# Mutations in a minibinder against a Veillonella CoA-binding domain protein

The target was a CoA-binding domain-containing protein from Veillonella. Its site consisted largely of loops and adjoining helices, with hydrophobic patches bordered by charged side chains.

Target sequence: MTPKEALTKKVWAVLGATGRKEKFGYKIYACLRDHGYTVYPVNPNVNEIDGATCYASLHDLPEVPEVVDFVVPEAVGLQALDDCKALGISVVWLQPGADKPAVVAKGKELGLEVIQDCVLVQI

Starting minibinder, 64 residues: QNLEESYDEEDYDVEEANRLYVEFVERMEEEDRRNGLPPGEDRSKYYPMFREWMIEQGKEHLPF

Computed backbone of the complex, before any changes:
């Protein structure tokens, strides 16, 4: 699946979203939101972003996202791939720095569609 | 557990890698404009180019 094909999907989650506007977790969340996507922010350390509920995990989301954007360290990404598989989430978008070789390999091994790019560039 | 702390804002690799990639694309597109080339509709070429560029710069702690 190409980045362009993934951006046709409507429902997203951003794993590693934050309220700190200088961070890429915010920039990616806000960019998707402002382009009309349905976007759920996920971060166990954050309660809300710009007045929207931020969820503690992918399991807490009100619907299953079609794409999960990963803007998290390797350890978090590796665990989240298991969560994606268990929840029936088939597309994972790994941001630069979140696409360590082990994360990419595990995503492919689980049979997930793995994208390595930046939403801010491809949107 | 430790995973919650890993969401910490001090994840240097993710912040730097995203910033460098965005800057790389801006530079590539500025160079195209300076050379009279139209803006590319296909931006899918940039991440492979960026990864090669990062390897050449010795940034081994970023996505490779």
């Amino acid at each position: 699946m190409t980045p362009k094909e993934a951006l046709t999907k409507k429902v997203w989650a951003v794993l590693g979203a934050t309220g700190r506007k200088e961070k890429f977790g915010y920039k990616i969340y806000a960019c998707l939101r402002d382009h009309g996507y349905t976007v759920y922010p996920v971060n166990p350390n954050v309660n809300e972003i710009d007045g929207a509920t931020c969820y503690a995990s992918l399991h807490d989301l009100p619907e299953v996202p079609e794409v999960v954007d990963f803007v998290v360290p390797e350890a978090v990404g590796l665990q989240a791939l298991d969560d994606c598989k268990a929840l029936g989430i088939s597309v994972v978008w790994l941001q630069p720095g979140a696409d360590k070789p082990a994360v990419v390999a595990k995503g492919k091994e689980l049979g997930l569609e793995v994208i390595q790019d930046c939403v801010l560039v491809q949107i | 557990q430790n995973l919650e702390e890993s969401y910490d804002e001090e994840d240097y690799d993710v912040e730097e890698a995203n910033r460098l990639y965005v800057e790389f694309v801006e530079r590539m597109e500025e160079e195209d404009r300076r050379n009279g080339l139209p803006p590319g509709e296909d931006r899918s070429k940039y991440y492979p180019m960026f990864r090669e560029w990062m390897i050449e710069q010795g940034k081994e702690h970023l996505p490779f």

All structures and binding outcomes described here were computed, and none came from an assay.

In the starting model, binder helix 1 ran across target F24, V71, P96 and V121, while helix 2 reached target D99, Q116 and D117. Each mutant was compared with the parent, meaning the best design up to that point. All mutations were in the binder.

## 1. L3->F/S6->E/D13->N/Y47->R

Binder L3 lay against target A75, V76 and Q79, S6 grazed target P73 and V76, and D13 paired with target K100. Binder Y47 rested on target P96, Q116 and D117 and hydrogen-bonded to D99. The calculation strongly disfavored this mutant.

R47 formed a salt bridge with target D99, but the other new residues made no stable contact. The pose shifted and binder Y7 lost packing, with no single mutation identifiable as the cause.

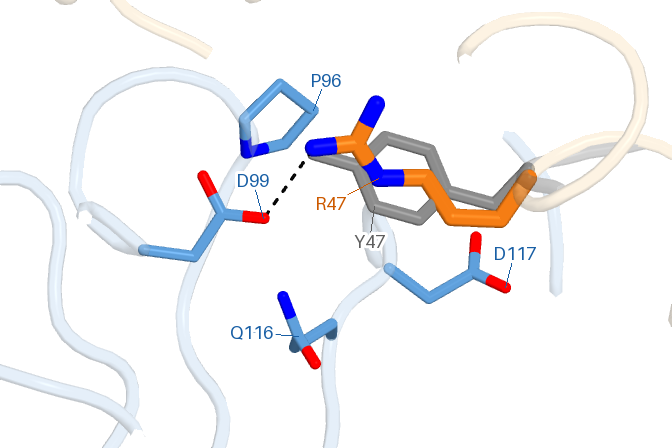
Y47->R is shown with target P96, D99, Q116 and D117, with the old side chain gray, the new one orange and target residues blue. Here and below, any dashes link polar atoms that lie close in one sampled model; the description keeps to bonds found in a majority of the models.

## 2. R51->Y

Tyrosine replaced a helix 2 arginine that formed a salt bridge with target D99. The change was disfavored. Y51 only brushed target D99, P101 and Q116, suggesting that a neutral ring could not make up for the lost charge pair.

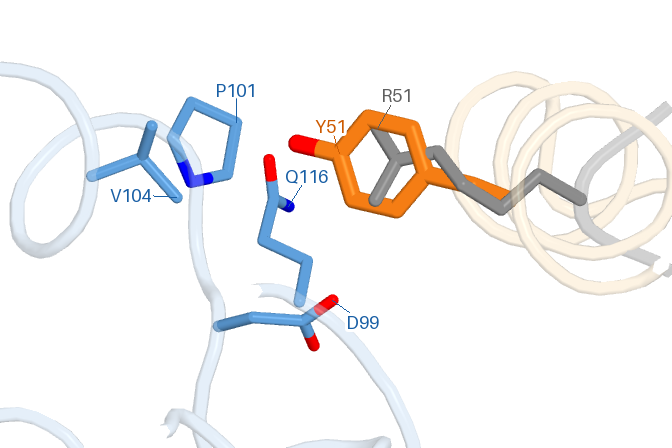
R51->Y is shown with target D99, P101, V104 and Q116.

## 3. S6->V/E9->Y/Y47->T/P63->Y

Binder S6 and Y47 were changed along with E9, which had no stable target contact, and P63, which skimmed target G97 and D99 to P101. This combination was strongly disfavored.

Y63 settled against target P96 and D99, while V6 and Y9 stayed unengaged. T47 hydrogen-bonded to target D117 but lacked the tyrosine's packing and its bond to D99. That loss may have contributed, as may reduced packing by binder Y7.

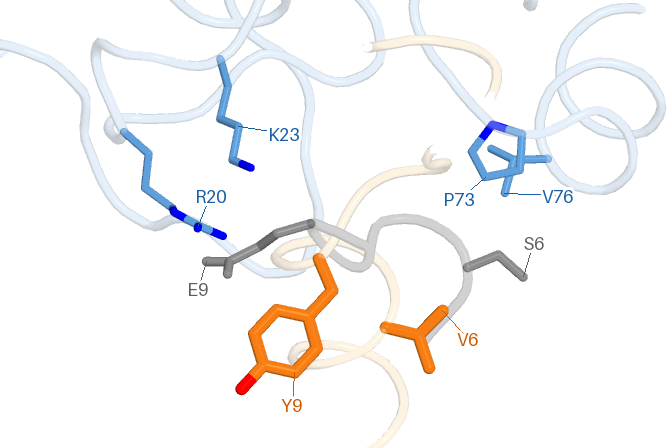
E9->Y and S6->V appear with target R20, K23, P73 and V76.

## 4. S6->W/R19->W/S44->Y/Y47->N

Besides S6 and Y47, this mutant altered binder R19, which lay on target F24, and S44, which grazed target Q122. It was heavily disfavored by the calculation.

W6 packed against target P73 and V76, W19 against target F24, and Y44 against target P3. N47 hydrogen-bonded to target Q116 and D117, but neither it nor binder R51 held target D99. The added aromatics apparently did not compensate.

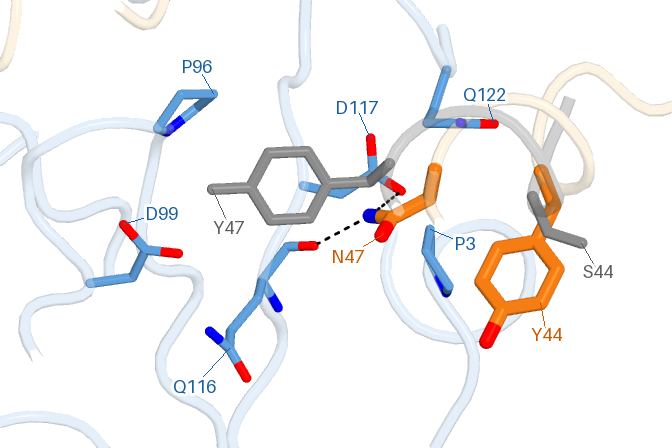
Y47->N and S44->Y appear with target P3, P96, D99, Q116, D117 and Q122.

## 5. P63->V

Valine replaced the helix 3 proline that skimmed target G97 and D99 to P101. The calculation favored this mutant, and it became the parent.

V63 itself made only marginal contact. Elsewhere, binder D13 gained packing against target K100, binder V14 reached target V72, and binder E41 formed a backbone hydrogen bond with target K4. Removing proline's backbone constraint may have let the binder settle differently.

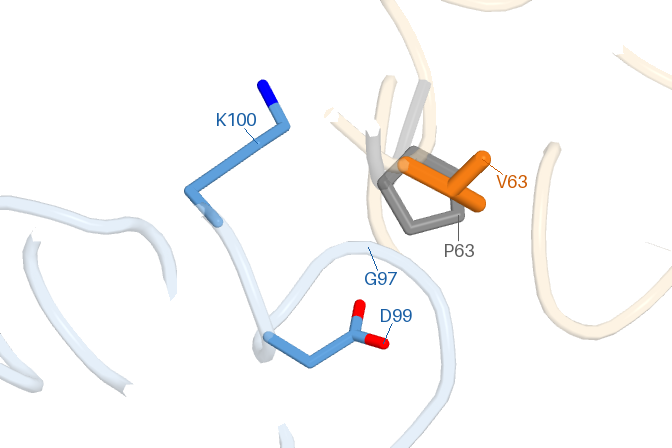
P63->V is shown with target G97, D99 and K100.

## 6. Y47->F

This mutation removed only the hydroxyl of Y47, which in the new parent lay against target P96, D99, Q116 and D117 and hydrogen-bonded to D99. It was disfavored.

F47 kept the other packing but lost target D99, and several helix 1 contacts rearranged. The hydroxyl's bond to the carboxylate probably mattered in its own right.

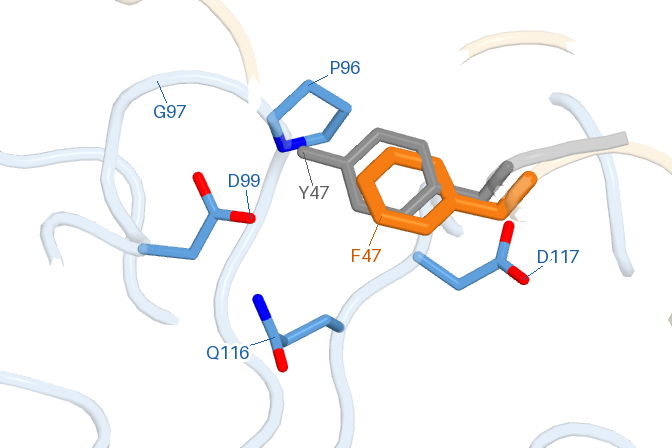
Y47->F is shown with target P96, D99, Q116 and D117.

## 7. L3->F/R51->T/L62->N/F64->G

Binder L3 contacted target A75, V76 and Q79, R51 paired with target D99, and L62 and F64 sat loosely by target K100. The calculation disfavored their joint replacement.

F3 retained only target V76, the other new residues had no lasting contacts, and binder H61 lost its backbone bond to target K100. Losing the salt bridge was a plausible contributor, as in mutant 2.

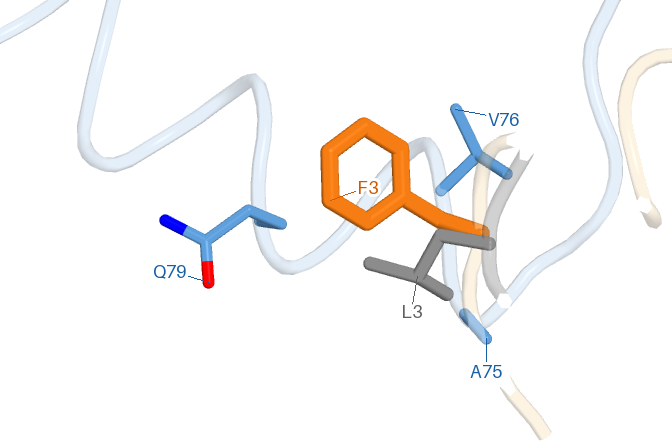
L3->F appears with target A75, V76 and Q79.

## 8. Y47->R

Arginine was now introduced alone, replacing the tyrosine that spanned target P96, D99, Q116 and D117. The mutant was disfavored relative to the parent.

R47 formed a salt bridge with target D99 and bonded to the Q116 backbone, but no longer covered P96. Together with mutant 6, this suggested that the position needed both a ring and a hydrogen-bond donor.

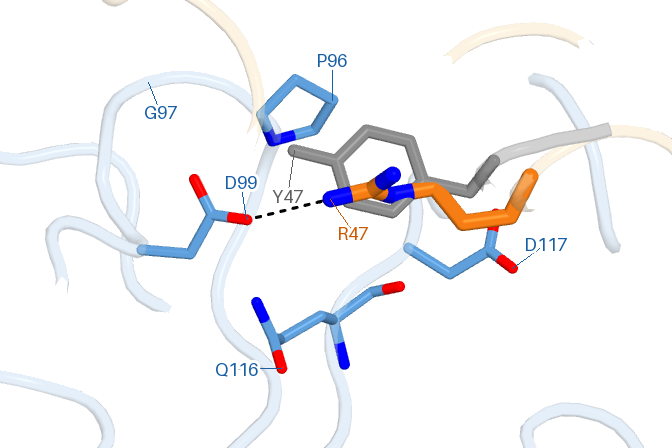
Y47->R appears with target P96, D99, Q116 and D117.

## 9. Y7->E/E10->Q/G40->L/M54->L

Binder Y7 packed against target L15, G16, N43, P44, V72 and V76. Binder E10 grazed target P73, while G40 and M54 had no stable target contact. This mutant was favored by the calculation, and all four mutations were carried forward.

E7, L40 and L54 did not engage the target, Q10 remained marginal, and binder L3 and E4 lost contacts. However, binder D8 gained a salt bridge with target R20, and binder V22 and S44 gained packing against target L120 and P3, respectively. The benefit may have come from this redistribution, though no individual mutation could be credited.

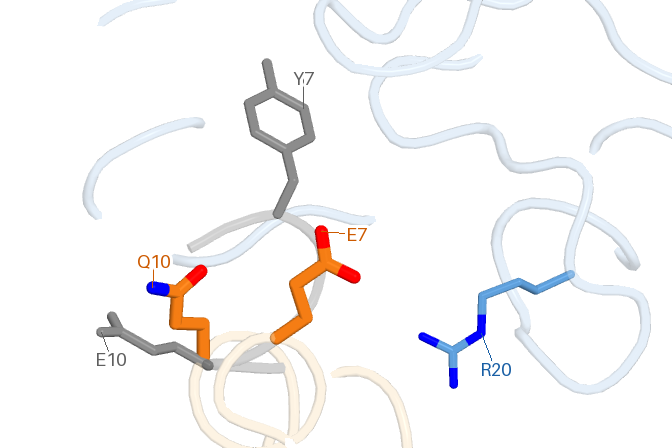
Y7->E and E10->Q are shown with target R20, with the old binder laid onto the new pose.

## 10. V22->I

Binder V22, in helix 1 against target L120, was lengthened by one carbon. The calculation was indifferent, and the parent was kept. I22 reached target F24 as well as L120, but the extra hydrophobic contact apparently added little.

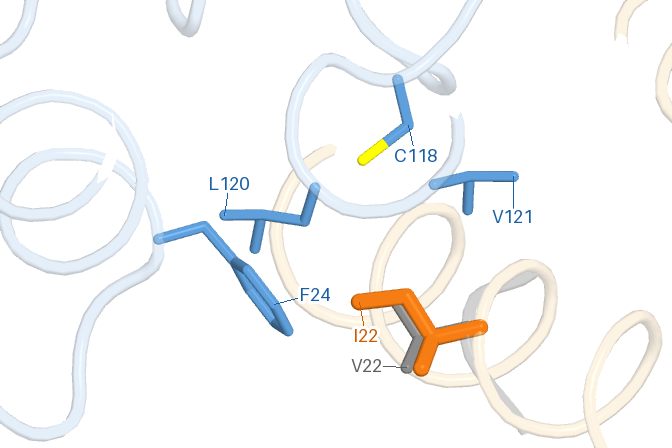
V22->I is shown with target F24, C118, L120 and V121.

## 11. V14->R

Arginine replaced the helix 1 valine lying on target V71, G97 and A98. Neither version was clearly favored, so valine stayed.

R14 kept those contacts and added target V72, presumably through the aliphatic part of its side chain. New contacts by binder Q10 and Y21 may have offset lost salt bridges to target R20 and K100.

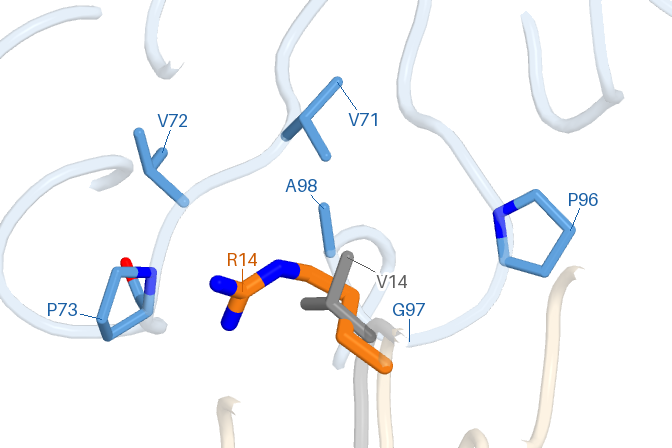
V14->R appears with target V71, V72, G97 and A98.

## 12. E15->L

Binder E15 lay against target K23 and F24 and hydrogen-bonded to the F24 backbone. Leucine in its place was strongly disfavored.

L15 preserved the packing but could not form the hydrogen bond, and binder N18 also lost its bonds to target Q95 and P96. The carboxylate probably anchored helix 1 by accepting a bond from the target's backbone amide.

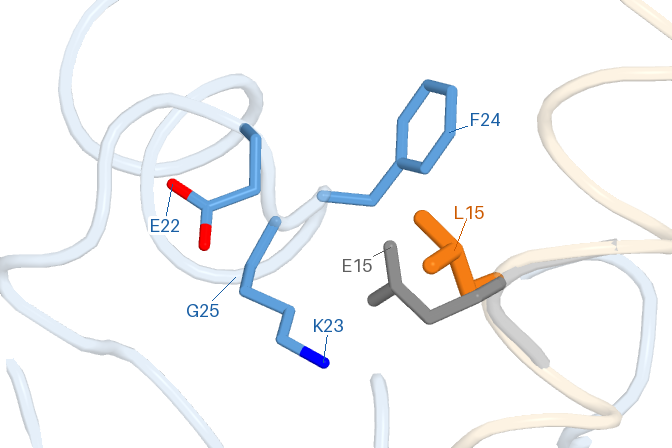
E15->L is shown with target E22, K23, F24 and G25.

## 13. N18->M/R43->P/L62->E/V63->L

Binder N18 touched target F24 and bonded to Q95 and the P96 backbone. Binder R43 held target V121 and Q122, while L62 and V63 skimmed the loop around target K100. The outcome was essentially unchanged, and the parent was retained.

M18 extended to target I28 and C118, and P43 kept a backbone bond to target Q122. E62 and L63 made little or no contact. New packing, including that of binder F64, may have balanced the lost hydrogen bonds.

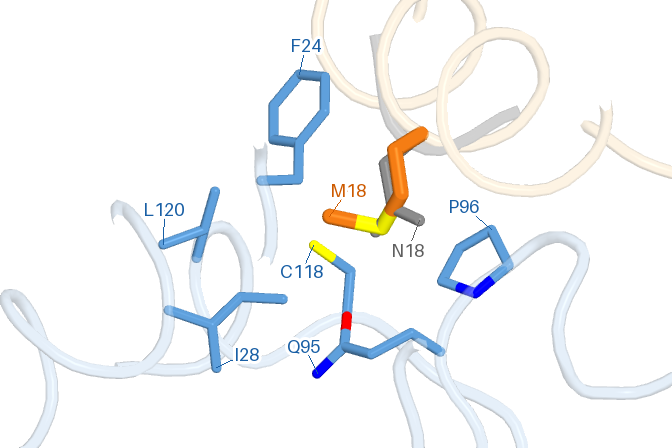
N18->M appears with target F24, I28, Q95, P96 and C118.

## 14. D8->Q/R43->W/Y47->Q/R51->T

Binder D8 paired with target R20 and K23, R43 held target V121 and Q122, and Y47 and R51 both engaged target D99. The calculation strongly disfavored this set.

The binder adopted a different pose, with W43 on target A75 and Q79, Q47 on target P44 and T51 on target N45. Removing several polar anchors together probably left helix 2 without its usual hold.

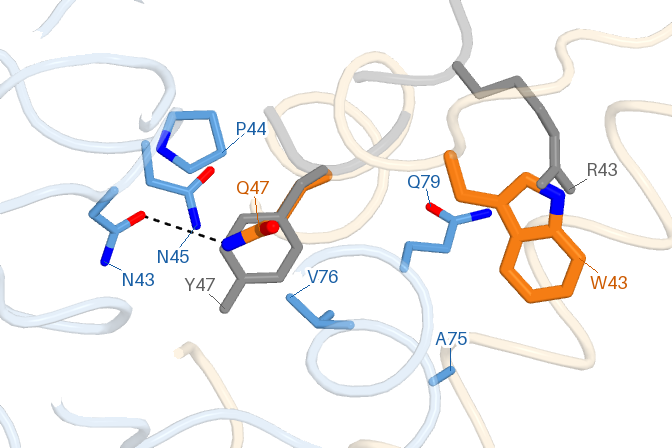
Y47->Q and R43->W appear with target P44, N45, A75 and Q79, with the old binder laid onto the new pose.

## 15. V14->I/E30->A/N35->R/Y47->F

Binder V14 contacted target V71, G97 and A98, and binder Y47 contacted target P96, D99 and Q116. E30 and N35 had no stable partner on the target. The combined mutant was disfavored.

I14 traded target A98 for V72 and P73, while A30 and R35 remained unengaged. F47 again lost the bond to target D99, a likely cost given mutant 6.

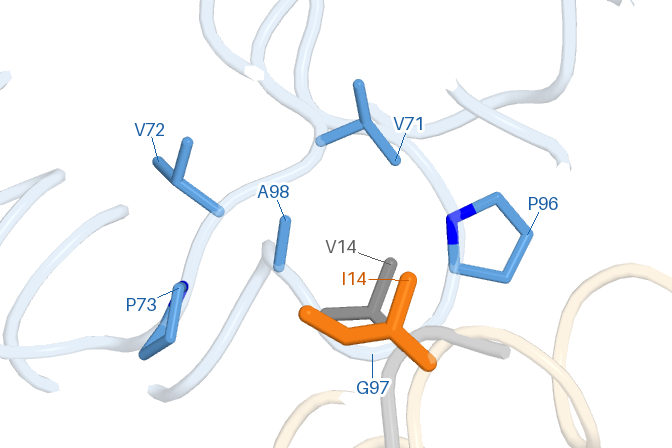
V14->I is shown with target V71, V72, P73, G97 and A98.

## 16. L62->R

A positive charge replaced the helix 3 leucine that brushed target G97 and K100. The calculation disfavored it.

R62 only grazed target K100, binder H61 lost its backbone bond to that lysine, and binder R43 lost packing against target V121. Repulsion between the new arginine and the lysine was one possible explanation.

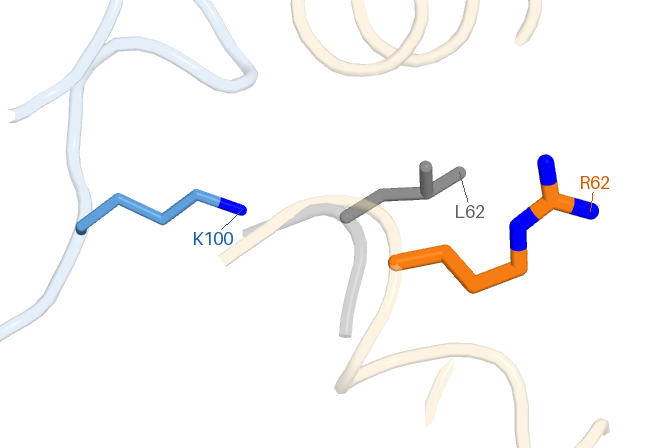
L62->R is shown with target K100.

## 17. D11->E

Binder D11, which formed a salt bridge with target K23, was extended by one methylene. The result was about even, leaving the parent in place.

E11 merely brushed target P73, and the bridge from binder D8 to target R20 also disappeared. These charge pairs may have contributed little, or new contacts by binder Q10 and F64 may have compensated.

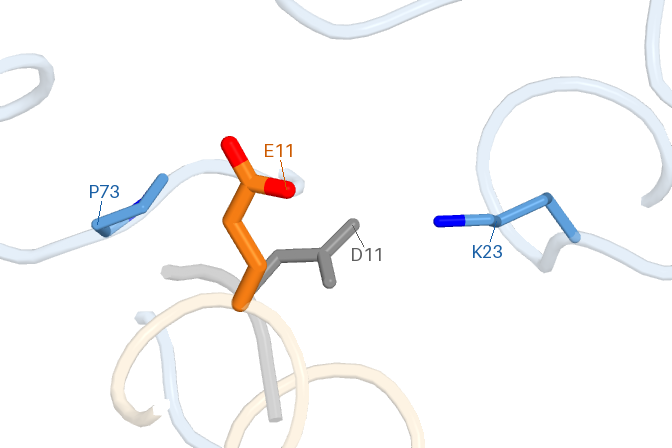
D11->E appears with target K23 and P73.

## 18. N18->M

Methionine alone replaced the asparagine that touched target F24 and bonded to Q95 and P96. It was neither favored nor disfavored, and was not retained.

M18 packed against target F24, I28, Q95, P96, C118 and L120. Binder Y21 lost its bond to target D117, and binder V22 lost target L120. Broader hydrophobic contact seemed to substitute for hydrogen bonding, as in mutant 13.

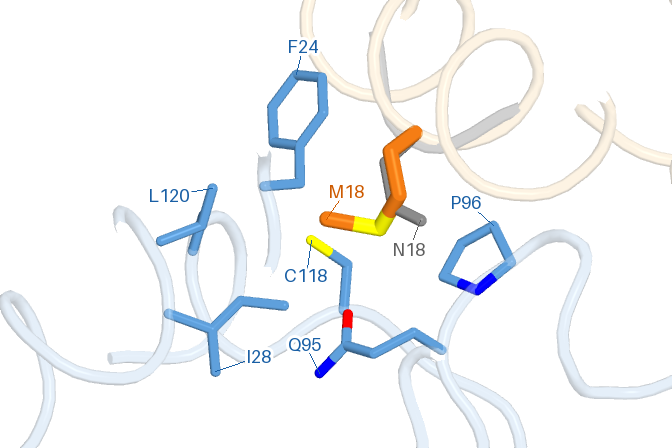
N18->M is shown with target F24, I28, Q95, P96, C118 and L120.

## 19. R19->N/S44->Y/R51->K/L62->K

Binder R19 lay on target F24, S44 touched target P3, R51 paired with target D99, and L62 grazed target G97 and K100. This mutant was strongly disfavored by the calculation.

The new residues largely kept those contacts, including the salt bridge, and Y44 added a backbone bond to target Q122. Contacts with target R20, L120 and V121 were lost elsewhere, but these did not clearly explain so large a penalty.

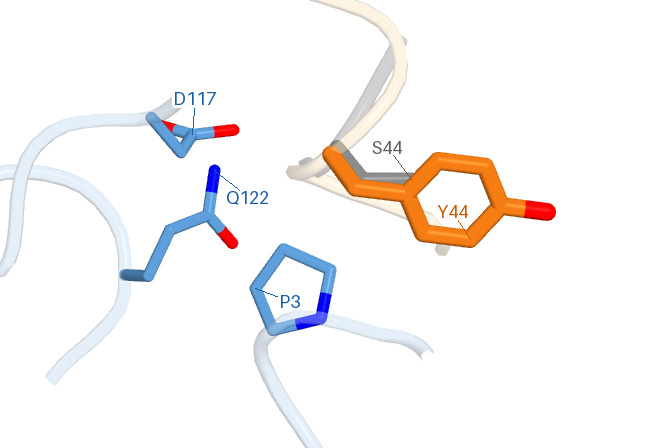
S44->Y appears with target P3, D117 and Q122.

## Final design and target preferences

The best design was mutant 9, carrying Y7->E/E10->Q/G40->L/M54->L/P63->V. The calculation strongly favored it over the start.

Final sequence: QNLEESEDEQDYDVEEANRLYVEFVERMEEEDRRNGLPPLEDRSKYYPMFREWLIEQGKEHLVF

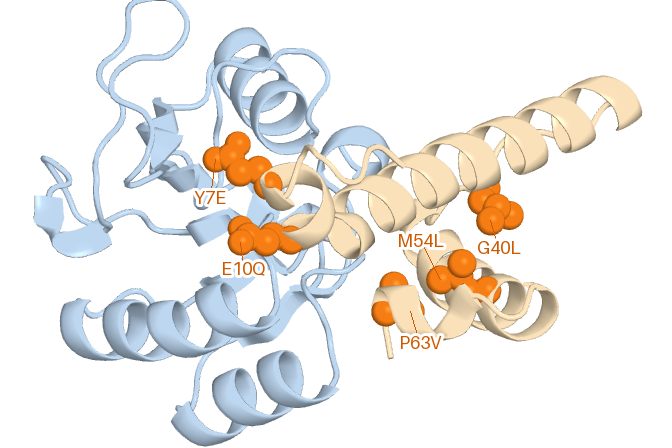
The final complex is shown with the target pale blue, the binder pale orange and side chains that differ from the start as orange spheres.

The predictions favored polar anchors on both sides of the site: glutamate at binder position 15 for the target F24 backbone, and tyrosine at 47 with arginine at 51 for target D99. Between them, binder V14, A17, Y21, V22 and V25 covered the hydrophobic surface around target V71, P96, L120 and V121, although positions 17, 21 and 25 were never varied. Binder position 18 accepted asparagine or methionine, 14 accepted valine or arginine, and 22 accepted valine or isoleucine.

The predicted gains came from new residues that made little direct contact, including valine in place of proline at binder position 63, whereas added packing alone did not ensure improvement. The predictions argued against leucine at binder position 15, against giving up either the ring or the hydroxyl at 47, against a neutral residue at 51, and against arginine at 62 beside target K100.